# Side-chain substitutions in a minibinder against a Streptomyces DUF2087 protein

An arginine on a surface loop marks the binding site on the target, a DUF2087 domain-containing protein from Streptomyces. The starting design, an 83-residue minibinder, surrounds it with acidic side chains and meets the target through its second and third helices. All structures and binding changes here are computational predictions, not measurements.

Target sequence: MSAHVWVGVMYRTQPPVPHELRGFLQDGRLLRLPAKYGKQLLVLDYLARAAFEPDRIYDEPAVNDILRGWCERGQTDHAAVRRALVEAAQLRRDPVQGWYWRAED

Starting binder sequence: SVLDRQIERFRRYLKGDDEISPDDFDDRMDGAFRTLDKLRAEVAARGGDASAARELDKKDAALLKLHDKYYDRYEAALRRASQ

Predicted complex (target, then binder):
């Protein structure tokens, strides 16, 4: 059970979308964040795993480019999503270097 | 069927018959998608009847449209309240 995401060639397989997230995540896009915080955390966990490679450092422009792709034609602002990922501890940030990385599983 | 009744209930919410919170709507959608997953597994276990699978795909699409319509309306209402 694999799905490709994004316009363009993606060599990385996306995990299946759990049924409770089906209305928020479709075709490699984040359509909207759930209203309930607990479900929002599930969406953010999925997004971090699907959008970012483990063991890789990103600068903010790279994170923004990735999240803009996910938020394209959706109802959410990519910068708000980036802040939500950091707040939920799904992305870690070094504020001195301006680096981000995906949190450990 | 259970799934058909769930879909009909969602249509009634969208007609404005009753208010439903996003939390309650999400819980009911979770149940509907869970039922859909179960039905797909049953079709697969019986040899993967293509006609039955196509019917489930149509219901999947119907649920996603209802989800989008609900959230579009909810978000528009939030925008009006914030003005």
């Amino acid at each position: 059970m694999s799905a490709h995401v994004w316009v363009g060639v993606m060599y990385r397989t996306q995990p299946p979308v759990p049924h409770e997230l089906r209305g928020f995540l479709q075709d490699g896009r984040l359509l909207r964040l759930p209203a309930k915080y607990g479900k929002q955390l599930l969406v953010l966990d999925y997004l971090a795993r699907a959008a970012f490679e483990p063991d890789r450092i990103y600068d903010e422009p790279a994170v923004n480019d990735i999240l803009r792709g996910w938020c394209e034609r959706g109802q959410t602002d990519h910068a708000a999503v980036r802040r939500a990922l950091v707040e939920a501890a799904q992305l870690r940030r070094d504020p001195v270097q301006g680096w981000y990385w995906r949190a450990e599983d | 069927s259970v799934l058909d009744r769930q879909i009909e209930r969602f249509r009634r919410y969208l007609k404005g018959d009753d208010e439903i919170s996003p939390d309650d709507f999400d819980d009911r959608m979770d149940g509907a998608f869970r039922t859909l997953d179960k039905l797909r597994a049953e079709v697969a276990a019986r040899g993967g009847d293509a006609s039955a699978a196509r019917e489930l795909d149509k219901k999947d699409a119907a649920l996603l449209k209802l989800h989008d319509k609900y959230y579009d309306r909810y978000e528009a209402a939030l925008r009006r309240a914030s003005q």

The arginine is target R32, in a basic site that also includes R22, K36 and K39. Every substitution is in the binder, and each candidate is compared with its parent, the best design so far.

## 1. D30S/L64I/D72N

Predicted affinity after D30S/L64I/D72N is sharply reduced. In the parent, helix 2 residue D30 pairs with target K39; on helix 3, L64 rests against target R22 and Q26, and D72 pairs with target R32. The candidate has no reliable pose. Lost charge pairing may contribute, but no substitution is isolated.

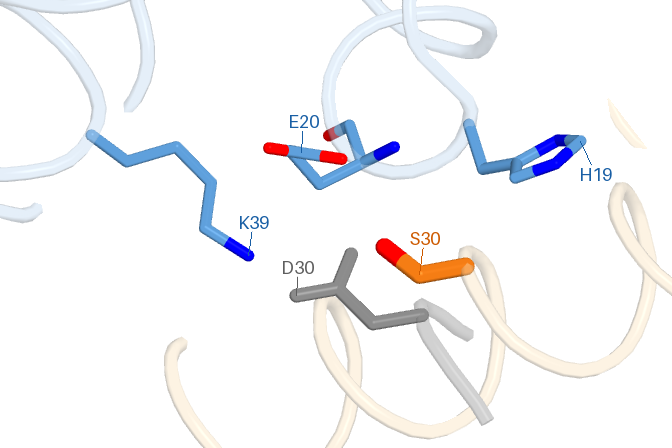
D30S beside target H19, E20 and K39, with the old side chain gray, the new one orange and target residues blue. The close-ups each come from a single predicted structure, whose polar contacts are dashed; the text goes by what most predictions agree on, which may be fewer bonds.

## 2. R40I

R40I leaves the modelled hold on the target about as it was. Isoleucine removes a positive charge on helix 2 near target R22 and makes no lasting contact itself. Binder D37 now pairs with that arginine, yet the parent stays, suggesting that the repulsion costs little.

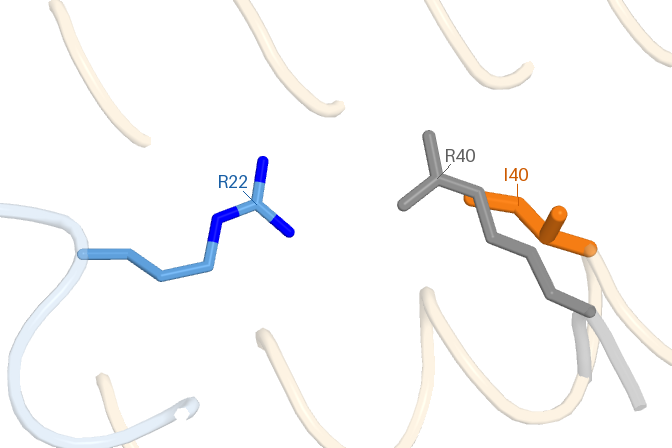
R40I with target R22.

## 3. H67K/D72Q

The model indicates that H67K/D72Q greatly weakens the interface. The parent's H67, on helix 3, lies against target G23 and F24. Lysine brings positive charge to a basic site, while glutamine cannot keep D72's salt bridge to target R32. Either could explain the failure to dock convincingly.

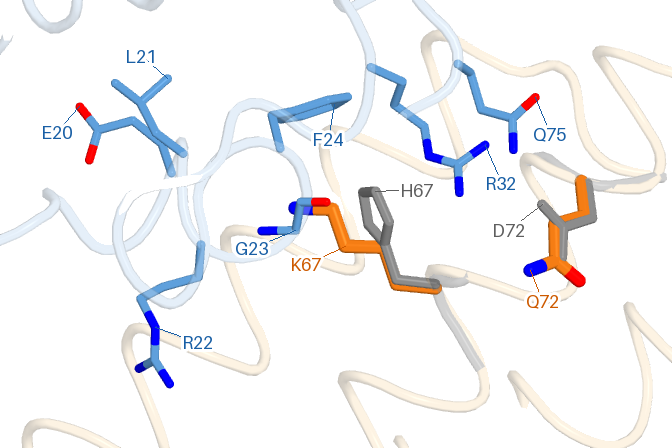
H67K/D72Q laid onto the parent's pose, near target G23, F24 and R32.

## 4. P22W/D68S

With P22W/D68S in place, predicted binding is about the same as the parent's. On helix 2, W22 grazes target K36 where proline met target A35. On helix 3, S68 gives up the salt bridge to target R32. Binder D23 and D26 gain bridges to target K36, perhaps compensating. The parent is retained.

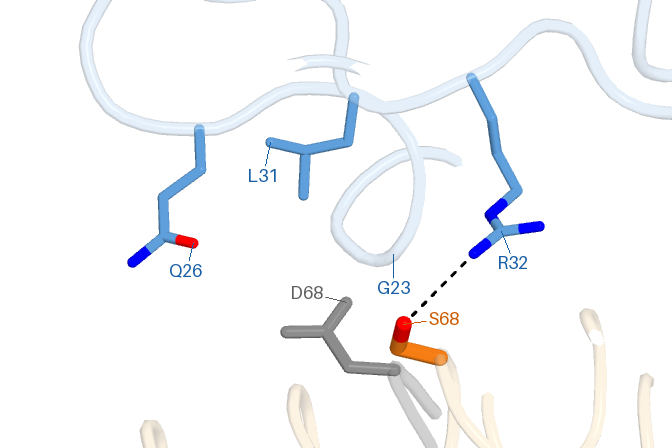
D68S with target G23, Q26, L31 and R32.

## 5. P22Y/F33N/Y71W

With P22Y/F33N/Y71W, computed binding weakens severely. Asparagine replaces the helix 2 ring lying on target H19 and R22, and tryptophan enlarges the helix 3 ring against target F24 and R32. No dependable pose results, so their effects cannot be separated from that of P22Y.

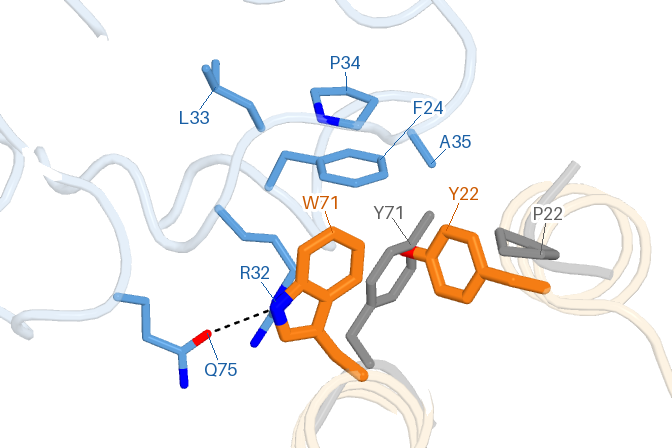
Y71W and P22Y with target F24, R32, P34 and A35.

## 6. H67M

Expected affinity after H67M is greatly reduced. This substitution alone leaves the binder without a settled pose. Glycine has no side chain, so target G23 exposes backbone beside F24, a surface that may suit a compact, polar ring better than flexible methionine.

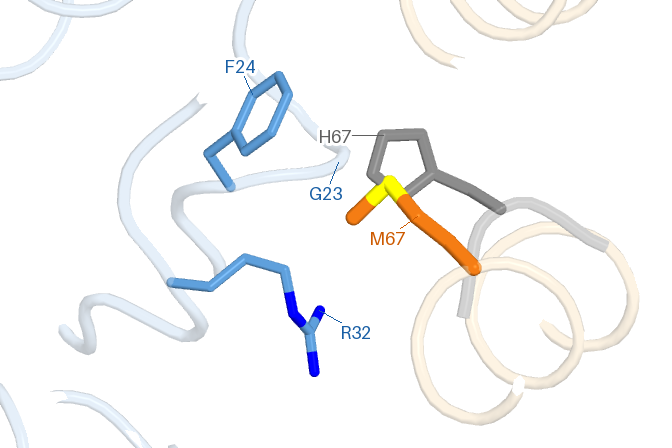
H67M with target G23, F24 and R32.

## 7. D23E/F33E/D60A

D23E/F33E/D60A leaves the predicted hold much looser. It lengthens the acid beside target K36, removes the ring on target H19 and R22, and deletes the helix 3 salt bridge to that arginine. Docking becomes uncertain. One possible reading is that charge at position 33 cannot replace aromatic packing.

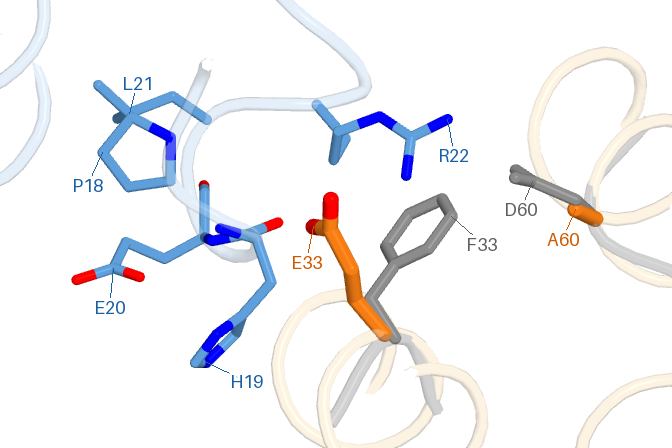
F33E and D60A laid onto the parent's pose, near target H19, E20 and R22.

## 8. D60E/H67W

According to the model, D60E/H67W weakens the interface drastically. Glutamate preserves the charge facing target R22, whereas tryptophan puts a much larger ring against target G23 and F24. Crowding there is plausible but unproven, with a second substitution present and no trustworthy pose.

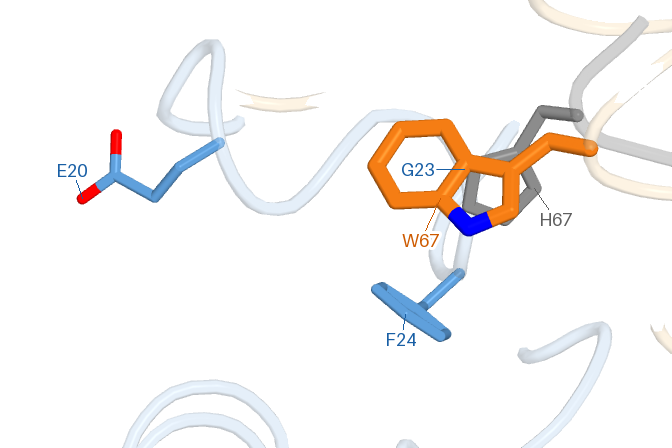
H67W with target E20, G23 and F24.

## 9. P22Y/F33W

With P22Y/F33W in place, predicted binding is stronger than the parent's. W33 keeps phenylalanine's contacts with target H19 and R22 and extends to G23, while Y22 only brushes target F24. Binder D26 and D37 gain salt bridges to target K39 and R22, respectively. The broader indole is a plausible cause, though not isolated. This candidate becomes the parent.

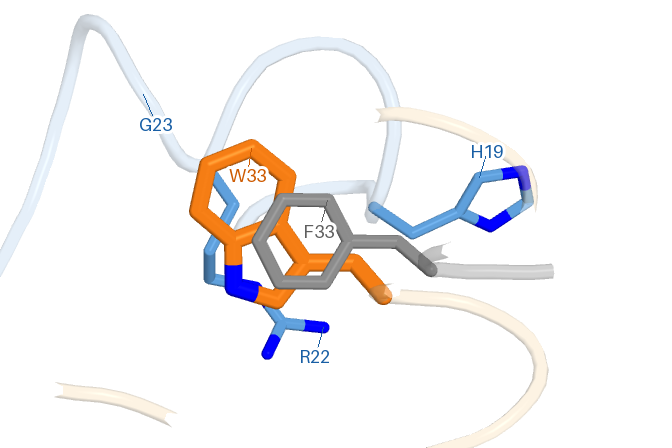
F33W with target H19, R22 and G23.

## 10. D30N/D68E

With D30N/D68E, modelled binding holds steady. N30 rests on target H19 and E20 without aspartate's bridge to K39, and E68 merely skims target R32 and Q75. The original salt bridges at these positions appear dispensable here. Neither substitution is kept.

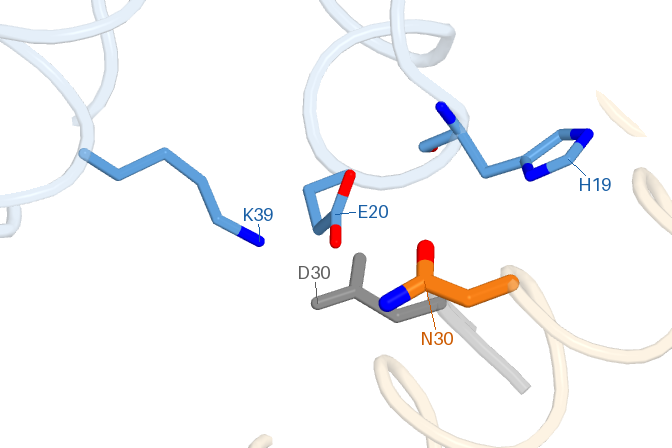
D30N with target H19, E20 and K39.

## 11. D72S/E75Q

Computed affinity after D72S/E75Q is reduced. Both helix 3 acids lose their bridges to target R32. Binder S72 only grazes target Q75, and binder Q75 scarcely reaches target A35. Negative charge here probably helps, although the individual contributions are unresolved.

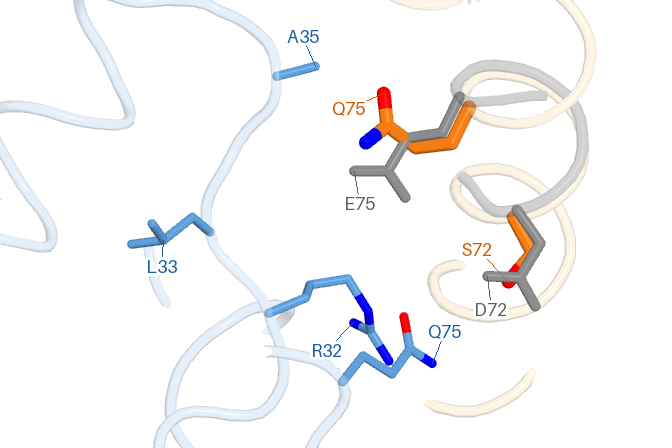
E75Q and D72S with target R32, L33, A35 and Q75.

## 12. H67N

H67N leaves the predicted hold looser. Asparagine hydrogen-bonds to the backbone of target G23 but gives up histidine's packing on G23 and F24. Binder W33 also loses touch with that glycine. A small polar group apparently replaces only part of what the imidazole provides.

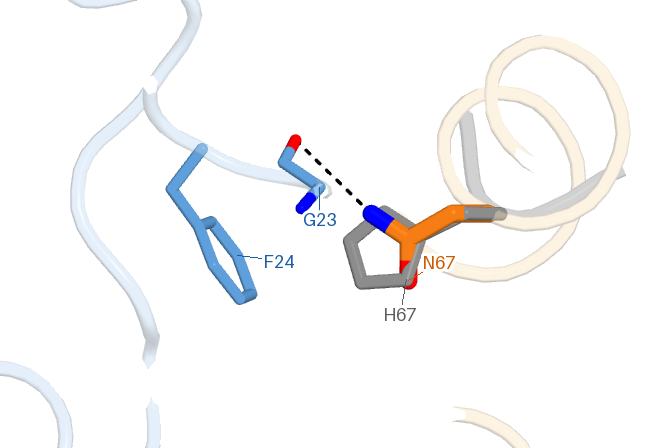
H67N with target G23 and F24.

## 13. W33Q/L64Q

The model suggests that W33Q/L64Q substantially weakens the interface. Glutamines replace the indole over target H19, R22 and G23 and the leucine against target Q26, and no credible pose remains. The loss of nonpolar surface is a likely reason.

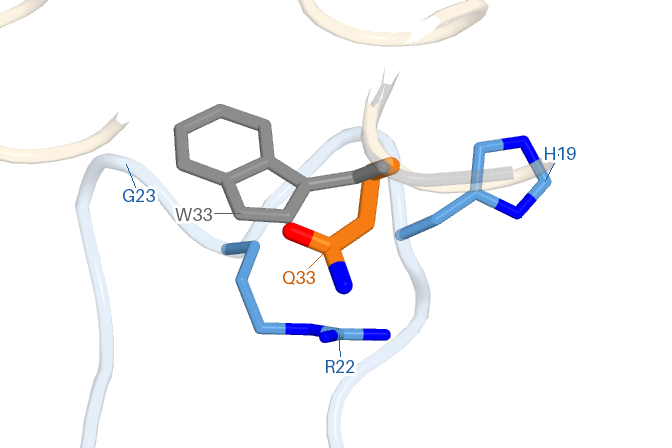
W33Q laid onto the parent's pose, with target H19, R22 and G23.

## 14. D68Q

With D68Q in place, expected binding is stronger than the parent's. Aspartate's salt bridge gives way to hydrogen bonds with target R32 and the backbone of target G23. Glutamine is longer and can both donate and accept hydrogen bonds, which probably lets it link the two. D68Q is carried forward.

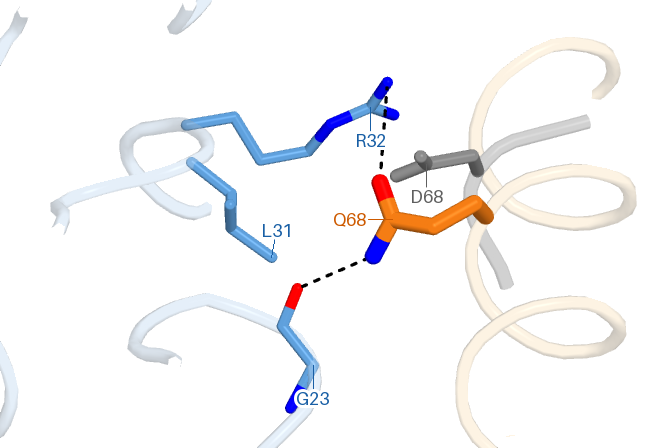
D68Q with target G23, L31 and R32.

## 15. Q68Y

With Q68Y, predicted binding weakens sharply. The amide linking target G23 and R32 is gone, and the pose is unresolved. Because serine and glutamate were tolerated here in earlier combinations, the ring's bulk is a likelier cause than lost hydrogen bonds alone.

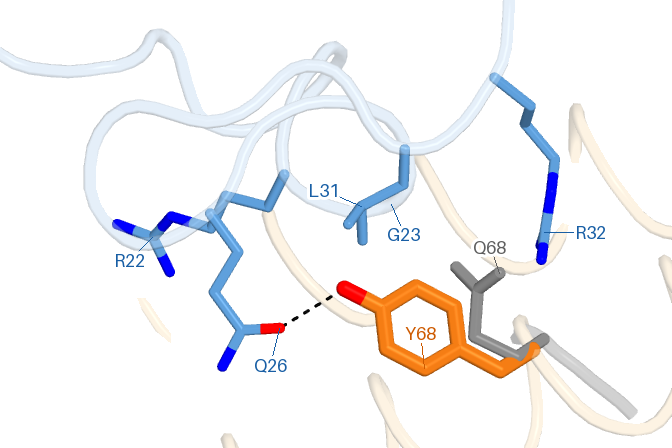
Q68Y with target R22, G23, Q26, L31 and R32.

## 16. D27E/M29F/R34K

Modelled affinity after D27E/M29F/R34K is improved. On helix 2, positions 27 and 29 make no persistent target contact before or after, and K34 rests on target H19 as arginine did. Binder Y71 gains packing on target A35, but the contacts do not clearly explain the result. All three substitutions are retained.

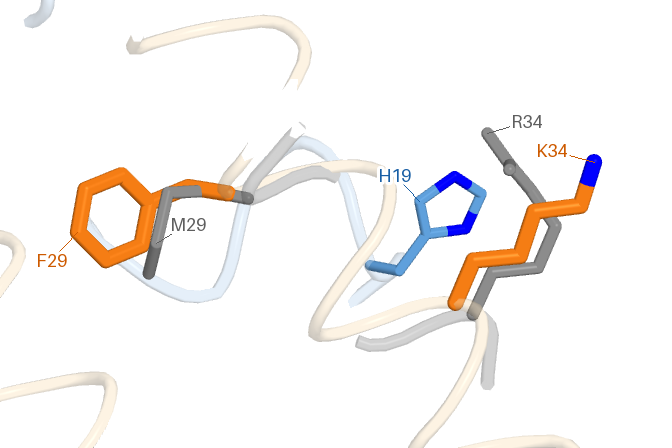
R34K and M29F with target H19.

## 17. R54A

R54A leaves the computed hold essentially as it was. Neither arginine nor alanine at this helix 3 position engages the target, consistent with the lack of effect. The parent stays.

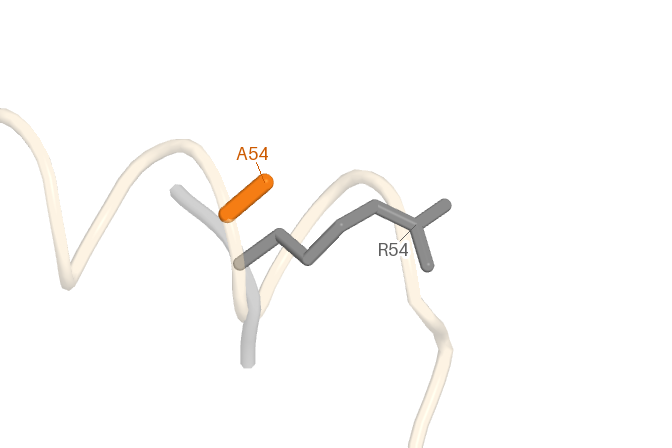
R54A, with no target residue close enough to be drawn.

## What the predictions favor

The best design is candidate 16, carrying P22Y/D27E/M29F/F33W/R34K/D68Q. It is predicted to bind far better than the starting design, with a confidently modelled interface.

Final binder sequence: SVLDRQIERFRRYLKGDDEISYDDFDERFDGAWKTLDKLRAEVAARGGDASAARELDKKDAALLKLHQKYYDRYEAALRRASQ

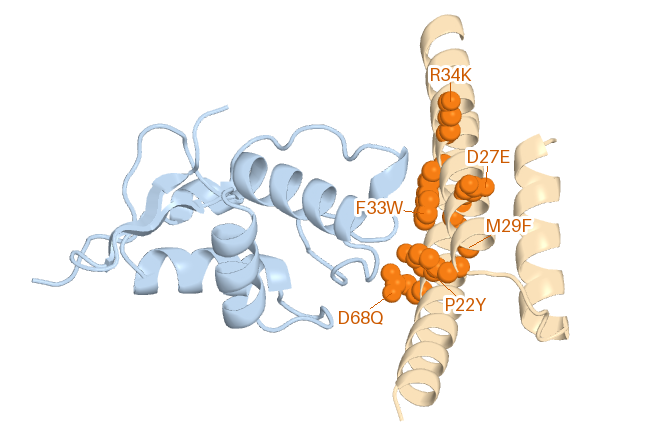
The final complex, with the target pale blue, the binder pale orange and side chains that differ from the start as orange spheres.

The predictions favor close packing around target G23. That means a broad aromatic at binder position 33 over target H19 and R22, histidine at 67 against target G23 and F24, and glutamine at 68 linking the glycine backbone to target R32. Binder L64 and Y71 extend this packing, although they were changed only in combinations.

Around this core, the model favors keeping acids at binder positions 72 and 75, facing target R32. Binder D23, D26, D30 and D37 complement the other basic residues, but not every salt bridge appears necessary. The predictions argue against polar replacements at 33, any of the tested replacements for H67, a bulky ring at 68, and neutralizing 72 and 75 together.